Scientist: The target is the plasmid stabilization protein from Sulfurovum, and the binder is a nanobody. The site is chemically mixed: a loop crowded with lysines on one side, scattered acidic residues on the other, and a strand surface between them with a tyrosine, an isoleucine and small polar groups. One small paratope has to answer positive charge, negative charge and an aromatic ring at once. Here are the two chains, each numbered sequentially from its first residue.

Target sequence: MTIDKSSRYERDIKKLIKSHTLSREAIEATEQLFIKDPLSPSLRYHQIKCKKDKNRYSITVPNTQYRILITVIGSEAYFNTILNHKSYDRINKDC

Starting nanobody: QVQLVETGGGLVQPGGSLRLSCTASGFSISGSLLTWYRQAPGKQRELVAVIFRRTGSPNYTDSVRGRFTISRDNTKNMVYLQMNSLKPEDTAVYYCNVDNSESWGQGTQVTVSS

Predicted starting complex, target first:
């Protein structure tokens, strides 16, 4: 996989690091694991069933409640945002 | 706040061409992921074309590769989709998006029928 990142994702990551909610190392490890082995069980990579977006996927930051929403086309992925479990459920409820 | 207006749709015969336009307002598109999606009745809205943020490189779904071209004009803050060799299967409402936001325009209808 190759990845690109939204400005929103980059801002979200910066805030989570500043608040000590997630480490930079945990985020970078997740990103590198997705690039090298997207099917690794710890990522829980899967498509989200969404009427308005056939290309919505998610991965988990391993051993945390945080999920990354991803747009996928072929072998290319766009990291849209990182969300806690509650916000993740909300944004995907009526998608 | 992003506002998106899609134009350029219409009725066209198979093999014809259309050029869709997307006017973005509220911010500059130059640093953003730019996408075109389409949605046929009863189907999921699906990505058909993208310009990636970091590389500026285009990509396409297999069903439109070689027929559709995504482009942009940063000075006009516009995104385009040139659609050639149109097929009945391309009939849908087409939507642009910026950074895959949850904000969508009304879309523009493309109908390919003989």
């Amino acid at each position: 996989m190759t990845i690109d990142k939204s400005s929103r994702y980059e801002r979200d990551i910066k805030k989570l690091i500043k608040s000590h909610t997630l480490s930079r190392e945990a985020i970078e490890a997740t990103e590198q694991l997705f690039i090298k082995d997207p099917l690794s069980p710890s990522l829980r990579y899967h498509q989200i069933k969404c009427k308005k977006d056939k290309n919505r996927y998610s991965i988990t930051v391993p051993n945390t409640q945080y999920r990354i929403l991803i747009t996928v086309i072929g072998s290319e992925a766009y990291f849209n945002t990182i969300l806690n479990h509650k916000s993740y459920d909300r944004i995907n409820k009526d998608c | 706040q992003v506002q998106l207006v899609e134009t350029g749709g219409g009725l066209v015969q198979p093999g014809g061409s259309l050029r869709l336009s997307c006017t973005a307002s509220g911010f500059s598109i130059s640093g953003s992921l730019l996408t075109w999606y389409r949605q046929a009745p009863g189907k999921q809205r699906e990505l058909v074309a993208v310009i990636f943020r970091r590389t500026g490189s285009p990509n396409y779904t297999d069903s439109v590769r070689g027929r559709f071209t995504i482009s942009r004009d940063n000075t006009k803050n516009m995104v385009y989709l040139q659609m050639n060799s149109l097929k009945p299967e391309d009939t849908a409402v087409y939507y642009c998006n910026v950074d895959n936001s949850e904000s969508w325009g009304q879309g523009t209808q493309v109908t390919v029928s003989s």

Colleague: Structures and outcomes alike are computed here: each verdict sums up how a structure prediction model sees the interface, and none is a laboratory result.

In the starting model, the nanobody's framework covers the lysine loop. Gln44's side chain hydrogen-bonds to the backbone of target Cys50, Arg45 pairs backbone to backbone with Lys51 and Lys54, Glu46 forms a salt bridge with Lys54, and Leu47 sits on Asn55 and Ile73. CDR2 handles the acidic side: Arg53 reaches Glu10, and Phe52 lies on Glu76. Leu33 in CDR1 touches Tyr78, while Asp99, Asn100 and Glu102 in CDR3 reach Tyr78, Thr71, Asn80 and Arg56.

Scientist: Step 1 makes two CDR2 mutations, Val50 to Ile and Phe52 to Ile. Any binding benefit from the pair?

Colleague: None; the pair is a predicted liability, and the template stays as it was. Val50 rests on target Ile73 and Phe52 on Glu76. In the variant, Ile50 moves its contact to Tyr78, and Ile52 touches Asp4 and Tyr78, so both original contacts go. Asp99 also loses its hydrogen bond to Tyr78. Losing the broad aromatic ring at 52 may be part of it, but the two mutations can't be separated.

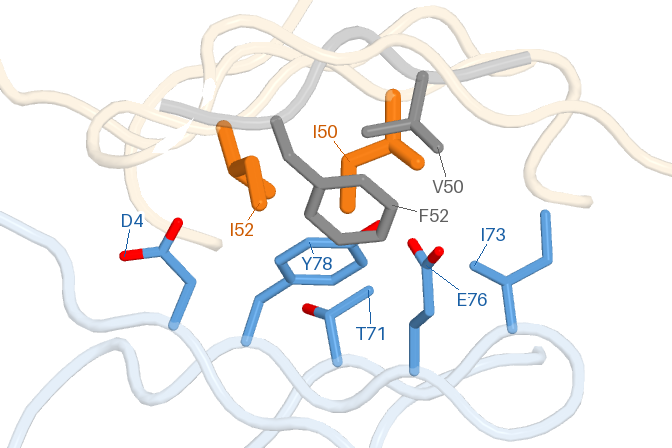
Close-up of Val50 to Ile and Phe52 to Ile, old side chains gray and new ones orange, with target residues Asp4, Thr71, Ile73, Glu76 and Tyr78 in blue. Dashes in these pictures mark polar contacts in a single prediction; the text follows the consensus of the predictions, so the two can differ.

Scientist: Step 2 changes neighboring CDR2 arginines: Arg53 to Tyr and Arg54 to Tyr. Is that a stronger binder than the template, or a weaker one?

Colleague: A much weaker one, by prediction, so both arginines stay. Arg53 is the busiest residue in CDR2. Its backbone hydrogen-bonds to target Asp4, and its side chain bonds to Ser7 and to the backbone of Lys5 and forms a salt bridge with Glu10. Arg54 offers a backbone hydrogen bond to Asp4. With two tyrosines, the model can't settle on how the chains meet, so there are no new contacts to read. A tyrosine can't supply the positive charge that Glu10 pairs with, which probably matters.

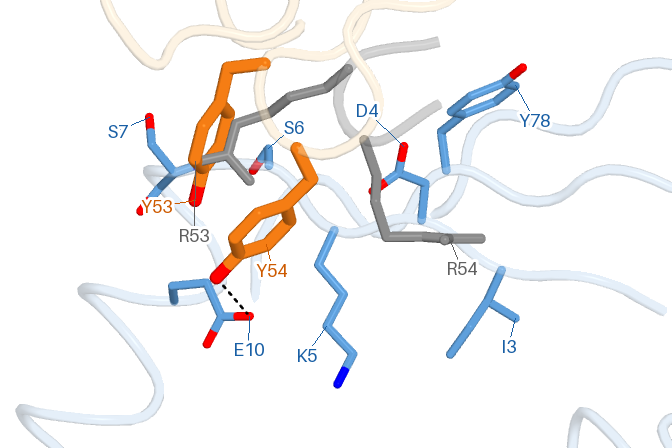
Close-up of Arg53 to Tyr and Arg54 to Tyr, with target residues Ile3, Asp4, Lys5, Ser6, Ser7, Glu10 and Tyr78.

Scientist: Step 3 combines Arg53 to Phe with Asn59 to Asp, also in CDR2. Where does it land relative to the template?

Colleague: Far below it, in the model's view; the template is unchanged. Phe53 has neither the charge for Glu10 nor any side-chain hydrogen-bonding group. Asn59 hydrogen-bonds to target Glu76, and an aspartate there would set two negative charges near each other. Either change could hurt, but again the predicted complex is too uncertain to show which does.

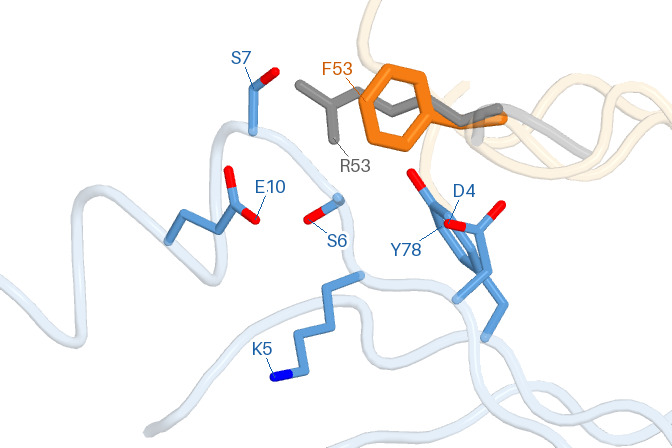
Close-up of Arg53 to Phe, with target residues Asp4, Lys5, Ser6, Ser7, Glu10 and Tyr78.

Scientist: Step 4 goes to Leu33 to Ile in CDR1 and Arg54 to His in CDR2. My supervisor wants to know: is this version the better binder?

Colleague: No, the two are predicted to be on par, and the template is kept. Ile33 still covers Tyr78 and adds Ser6. His54 keeps the backbone hydrogen bond to Asp4 and lays its side chain against that residue. Asp99 trades its hydrogen bond to Tyr78 for one to Ser7. The contacts are reshuffled rather than lost, which fits an even result.

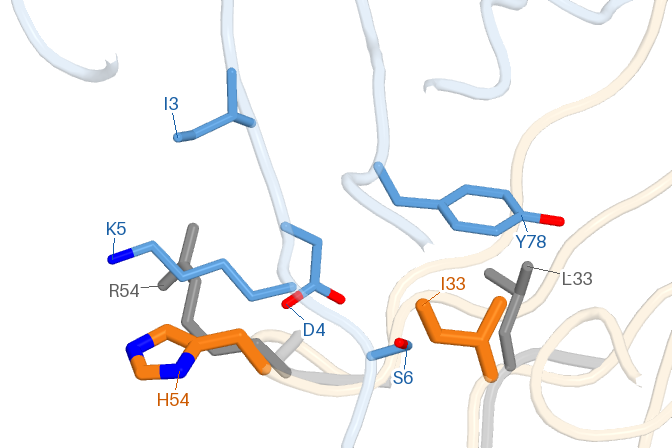
Close-up of Leu33 to Ile and Arg54 to His, with target residues Ile3, Asp4, Lys5, Ser6 and Tyr78.

Scientist: Step 5 pairs Leu33 to Tyr in CDR1 with Glu102 to Asp in CDR3. Would the nanobody bind better or worse?

Colleague: Better, by prediction, and both mutations go into the template. Tyr33 keeps the contact with target Tyr78, now ring to ring, which may suit this spot better than leucine. The surprise is at 102. Glu102 makes a salt bridge with Arg56 and touches Ile91, whereas the shorter Asp102 holds on to neither. The contacts don't explain why that loss is tolerated, and the pair can't be split to say which mutation helps.

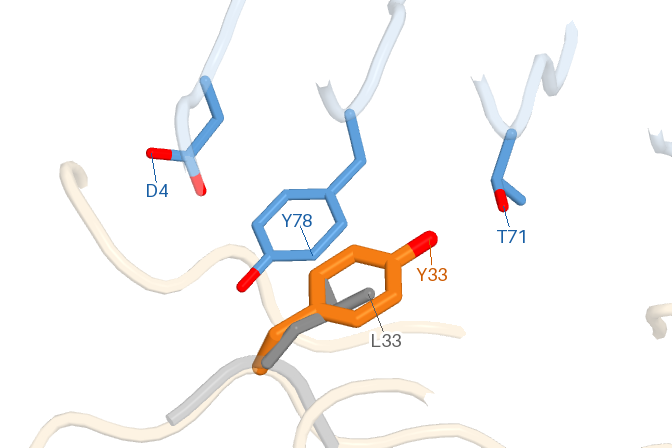
Close-up of Leu33 to Tyr, with target residues Asp4, Thr71 and Tyr78.

Scientist: Step 6 starts from that new template, with Tyr33 to Trp and Arg54 to Thr. Any binding benefit?

Colleague: None; the model expects it to bind less well, so Tyr33 and Arg54 remain. On paper the contacts grow. Trp33 covers Thr71 as well as Tyr78, Thr54 adds a side-chain hydrogen bond to Asp4 beside the backbone one, and Asp99 regains its bond to Tyr78. Nothing in that list accounts for the drop. The bulk of tryptophan may be a poor fit, but that is only a guess.

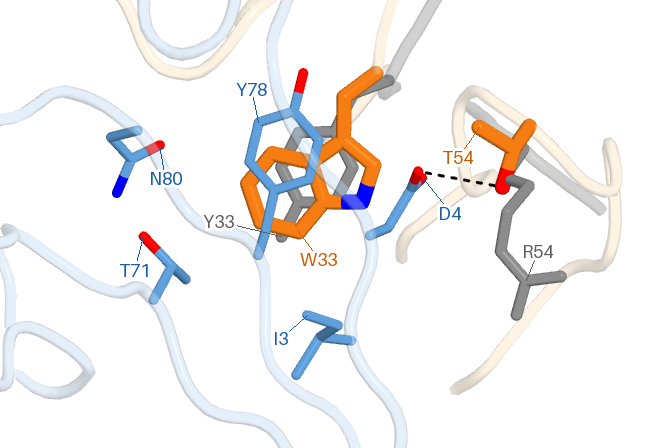
Close-up of Tyr33 to Trp and Arg54 to Thr, with target residues Ile3, Asp4, Thr71, Tyr78 and Asn80.

Scientist: Step 7 is a single mutation, Arg53 to Phe. Is it a stronger binder than the template, or a weaker one?

Colleague: Far weaker, as modelled, and Arg53 stays. This isolates what step 3 could not: the loss of Arg53 is enough by itself to leave the model without a dependable complex. The salt bridge to Glu10 and the side-chain hydrogen bonds to Ser7 and the Lys5 backbone are all beyond a phenylalanine, the likely reason for the collapse.

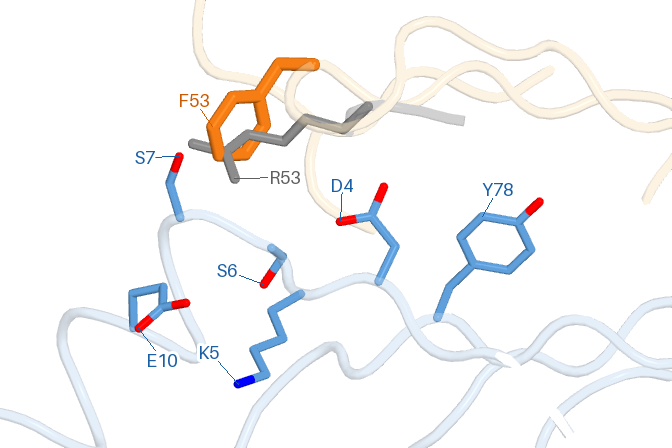
Close-up of Arg53 to Phe in the current template, with target residues Asp4, Lys5, Ser6, Ser7, Glu10 and Tyr78.

Scientist: Step 8 is gentler at that position, Arg53 to Lys, together with Phe52 to Tyr. Where does it land?

Colleague: Below the template, by prediction, though not as far down as the phenylalanine variants; neither mutation is kept. Tyr52 holds Phe52's contacts with Asp4 and Glu76 and adds a hydrogen bond to Glu76. Lys53 keeps the backbone bond to Asp4 and the one to Ser7, but loses the Lys5 backbone and the salt bridge with Glu10. Position 53 is the likelier culprit, since having a positive charge doesn't guarantee arginine's reach, but the pair is not separated.

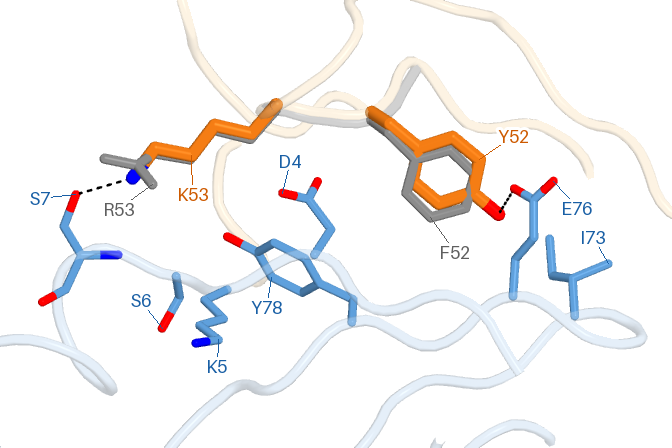
Close-up of Phe52 to Tyr and Arg53 to Lys, with target residues Asp4, Lys5, Ser6, Ser7, Ile73, Glu76 and Tyr78.

Scientist: Step 9 moves to CDR3 with one mutation, Asn100 to Asp. Is this version a better binder than the template?

Colleague: No, a much poorer one in the prediction, and Asn100 stays. Asn100 hydrogen-bonds to target Thr71 and Asn80 and lies against Asn80. Asp100 keeps only the bond to Thr71. Phe52 and Asn59 both gain contact with Ile73, but that doesn't compensate. Replacing a neutral amide with a negative charge seems to cost the partnership with Asn80.

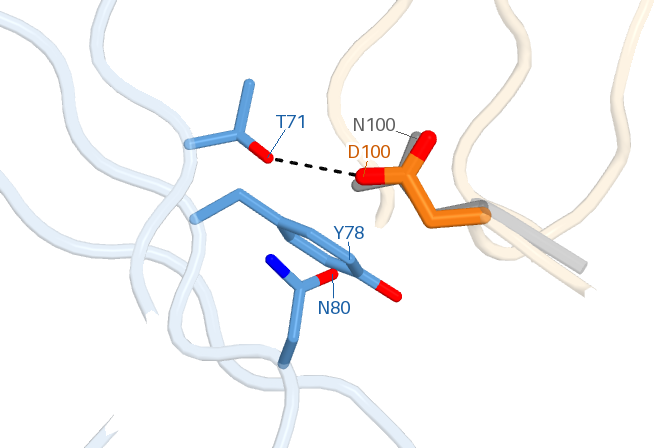
Close-up of Asn100 to Asp, with target residues Thr71, Tyr78 and Asn80.

Scientist: Step 10 is Phe52 to Lys plus Arg53 to Phe. Better or worse?

Colleague: Much worse, apparently, so the template is untouched. Lys52 does find a salt bridge with Asp4 and a hydrogen bond to the Lys5 backbone, yet Phe53 makes no lasting contact and the whole nanobody shifts on the target. Tyr33 and Gly31 pick up new bonds, while Arg54 loses Asp4 and Asn100 loses Asn80. Arg53 to Phe is already ruinous alone, so this says little about Lys52, except that its charge doesn't rescue the design.

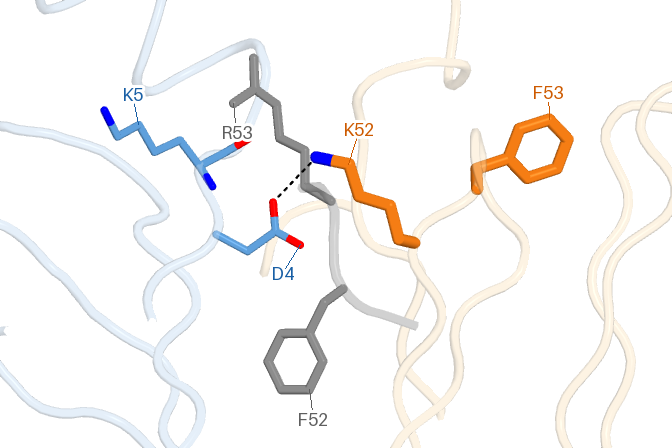
Close-up of Phe52 to Lys and Arg53 to Phe, the old binder laid onto the new pose, with target residues Asp4 and Lys5.

Scientist: Step 11 shortens two side chains: Arg53 to Thr in CDR2 and Asn100 to Ser in CDR3. Any benefit?

Colleague: No, a severe predicted liability, and both originals stay. The model gives no trustworthy arrangement for either new residue. Threonine has no charge to offer Glu10, which fits the other losses at 53. Whether Ser100 adds to the damage can't be told.

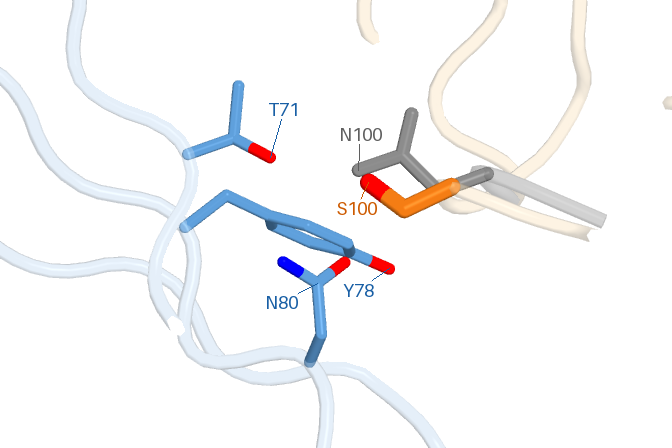
Close-up of Asn100 to Ser, the variant laid onto the earlier design's pose, with target residues Thr71, Tyr78 and Asn80.

Scientist: Step 12 has Arg54 to Ser and Pro58 to Thr, both in CDR2. Stronger than the template, or weaker?

Colleague: Stronger, by prediction, and both mutations are carried forward. Ser54 keeps the backbone hydrogen bond to Asp4 and adds one from its side chain. Pro58 has no stable target contact, and Thr58 only grazes Glu76. Next door, Asn59 gains a hydrogen bond to the Ile73 backbone and sits against Ile73 and Glu76. A small polar residue seems to suit the space by Asp4, though the credit can't be divided between the two.

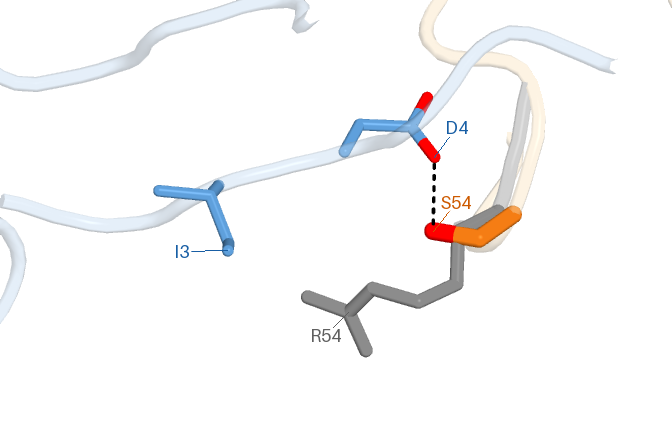
Close-up of Arg54 to Ser, with target residues Ile3 and Asp4.

Scientist: Step 13 returns to CDR3 with Asn100 to Pro alone. Where does it land?

Colleague: Above the template, the model suggests, so Pro100 is kept. It gives up Asn100's side-chain bonds to Thr71 and Asn80 and instead hydrogen-bonds through its backbone to Arg56. Around it, Asp99 forms a salt bridge with Arg8, Ser101 meets Ile91, and Gly42's backbone bonds to Lys51. There are costs: Glu46 loses its salt bridge with Lys54, Val50 its contact with Ile73, and Asn59 its bond to the Ile73 backbone. Proline's rigidity may favor this loop shape.

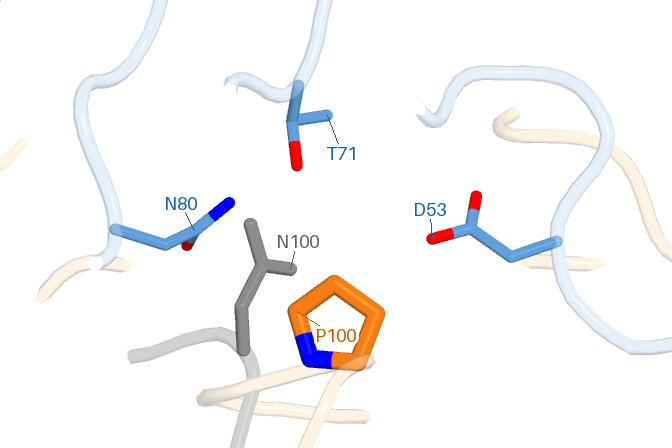
Close-up of Asn100 to Pro, the old binder laid onto the new pose, with target residues Asp53, Thr71 and Asn80.

Scientist: Step 14 makes Tyr33 to Gln in CDR1 and Ser54 to Asp in CDR2. Is it the better binder?

Colleague: No, a far poorer one as computed; Tyr33 and Ser54 stay. Gln33 removes the ring that faces Tyr78, and Asp54 brings a negative charge toward Asp4, where repulsion is a plausible problem. The predicted interface is too unsettled to show which matters more.

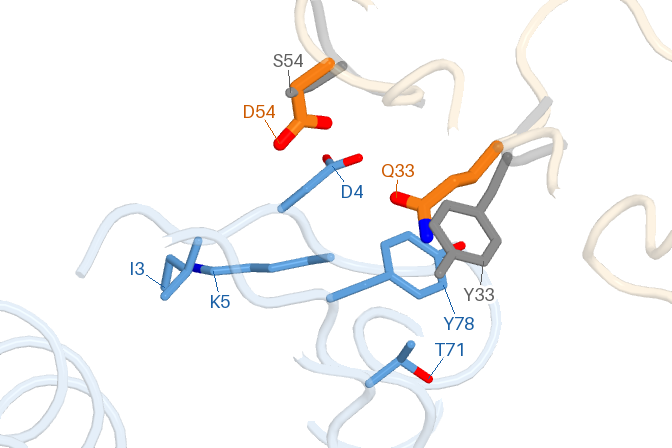
Close-up of Tyr33 to Gln and Ser54 to Asp, the variant laid onto the earlier design's pose, with target residues Ile3, Asp4, Lys5, Thr71 and Tyr78.

Scientist: Step 15 is Arg53 to Leu in CDR2 with Ser101 to Asp in CDR3. Better or worse?

Colleague: Much worse, on the prediction, and neither is adopted. Leu53 can't form the salt bridge with Glu10, so it probably fails as the other uncharged residues do there. Ser101 touches Ile91, a greasy neighbor for an aspartate, but its share of the loss is unknown because the model finds no convincing complex.

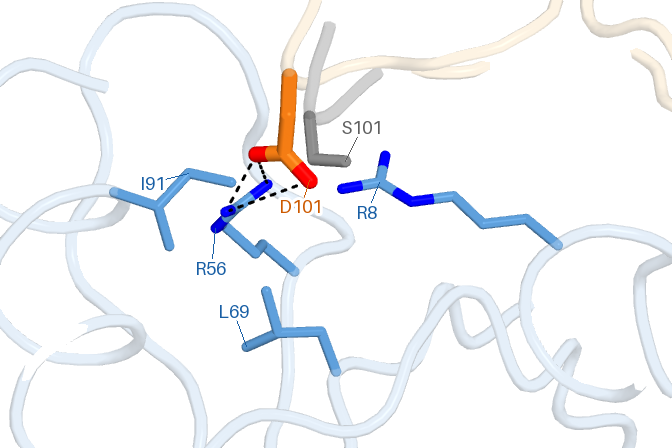
Close-up of Ser101 to Asp, with target residues Arg8, Arg56, Leu69 and Ile91.

Scientist: Step 16 puts arginine back at 54, Ser54 to Arg, and changes Pro100 to His. Any benefit?

Colleague: None; it is expected to bind far less well, and the template holds. Arg54 keeps the backbone bond to Asp4 but brings its positive charge close to Lys5. His100 gains hydrogen bonds to Asp53 and Thr71 and rests on Asn80, while the Arg56 bond disappears, along with the contacts of Gly42, Asp99 and Ser101 that arrived with proline. Losing that CDR3 arrangement may weigh most, but the pair is not isolated.

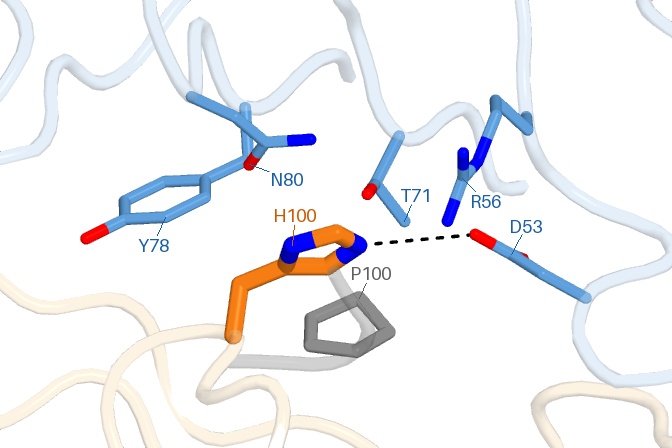
Close-up of Pro100 to His, the old binder laid onto the new pose, with target residues Asp53, Arg56, Thr71, Tyr78 and Asn80.

Scientist: Step 17 is a single CDR2 mutation, Phe52 to Thr. Stronger or weaker?

Colleague: Far weaker, by prediction, so Phe52 stays. Phe52 covers Asp4 and Glu76; Thr52 touches only Tyr78. Tyr33 gains Lys5, Ser6 and a hydrogen bond to Asn80, but Arg53 loses its packing on Ser6 and Ser7, and Gly42 its bond to Lys51. Threonine is probably too small to fill the aromatic ring's place.

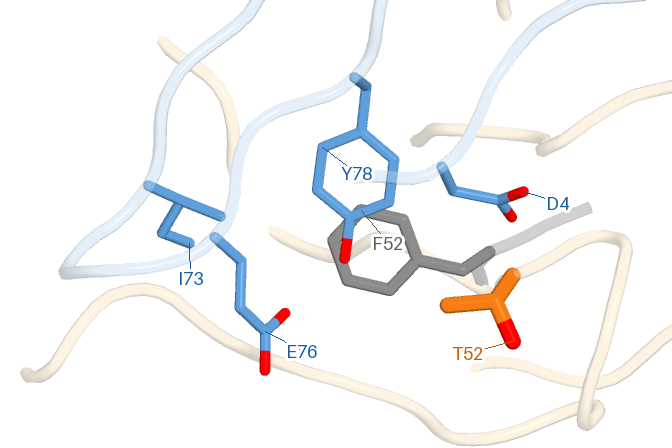
Close-up of Phe52 to Thr, with target residues Asp4, Ile73, Glu76 and Tyr78.

Scientist: Step 18 tries Ser54 to Leu in CDR2 and Ser101 to Thr in CDR3. Where does it land?

Colleague: On par with the template, in the model's estimate, so nothing changes. Leu54 keeps the backbone bond to Asp4 but replaces the side-chain bond with simple contact. Thr101 stays on Ile91 and adds a hydrogen bond to Arg8. Phe52 gains Tyr78, and Gly42 loses Lys51. Gains and losses look roughly balanced.

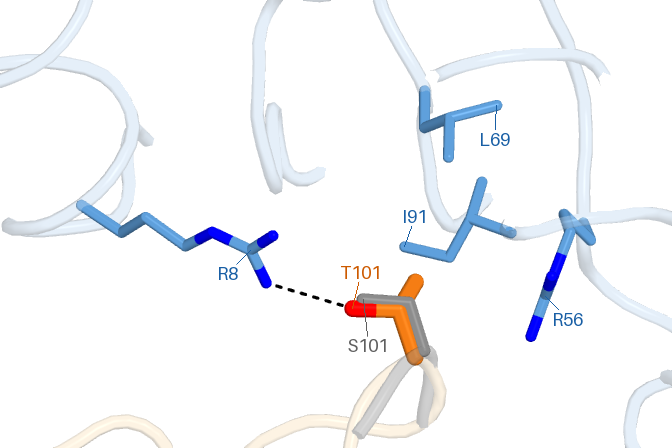
Close-up of Ser101 to Thr, with target residues Arg8, Arg56, Leu69 and Ile91.

Scientist: Step 19 takes two CDR1 neighbors, Ser32 to Ala and Tyr33 to Phe. Is this a better binder than the template?

Colleague: No, the prediction puts them level, and the template stands. Residue 32 has no steady target contact before or after. Phe33 still covers Tyr78 and adds Thr71, while Ser101 lets go of Ile91. Keeping the ring without tyrosine's hydroxyl costs nothing visible, so the ring is probably what counts.

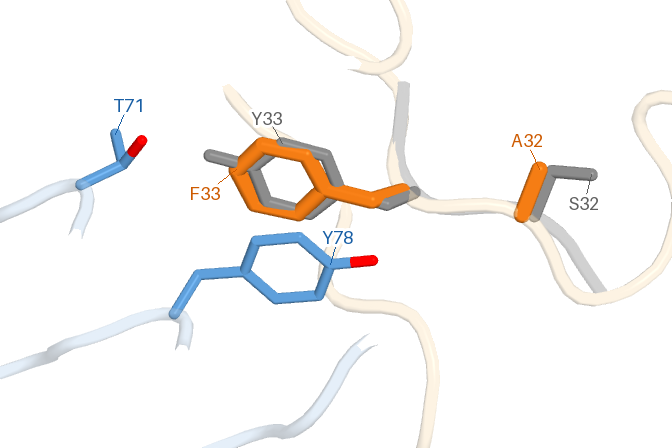
Close-up of Ser32 to Ala and Tyr33 to Phe, with target residues Thr71 and Tyr78.

Scientist: So which design is the overall best?

Colleague: The template from step 13, predicted to be far better than the start. It carries Leu33 to Tyr, Arg54 to Ser, Pro58 to Thr, Asn100 to Pro and Glu102 to Asp.

Final design: QVQLVETGGGLVQPGGSLRLSCTASGFSISGSYLTWYRQAPGKQRELVAVIFRSTGSTNYTDSVRGRFTISRDNTKNMVYLQMNSLKPEDTAVYYCNVDPSDSWGQGTQVTVSS

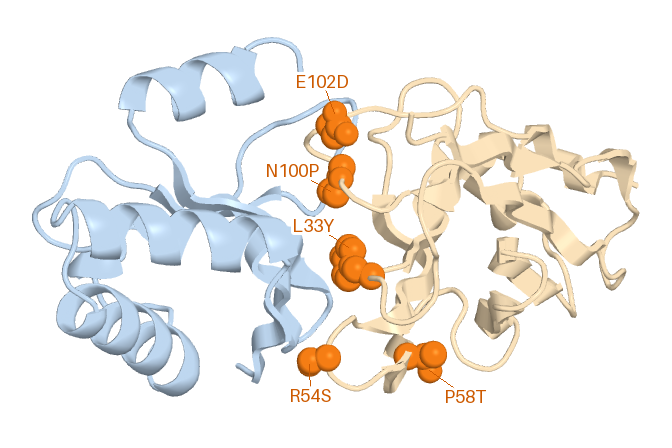
The whole final complex, target pale blue and binder pale orange, with the side chains that differ from the start shown as orange spheres.

Scientist: What does this target want from a binder, then?

Colleague: The predictions favor arginine at 53 above all. Phenylalanine there fails alone, every other uncharged replacement fails in company, and even lysine comes with a loss. Position 52 wants a large aromatic: threonine alone is far worse, and tyrosine is unresolved. Position 33 favors a tyrosine or phenylalanine ring over Tyr78; tryptophan and glutamine appear only in losing pairs.

At 54, the backbone bond to Asp4 survives many side chains. Serine arrives with a gain, leucine and histidine sit in level pairs, and aspartate is best avoided, though it is never tested alone. At 100, proline is the clear preference and aspartate the clear mistake. Position 101 accepts threonine in a level pair, touching Ile91. The framework stretch from Gln44 to Leu47 covers the lysine loop throughout, but no mutation tests it, so leaving it alone is the cautious choice.

The broader lesson is that counting contacts isn't enough. Trp33 gains some and the prediction falls; Pro100 gives up side-chain bonds and it rises.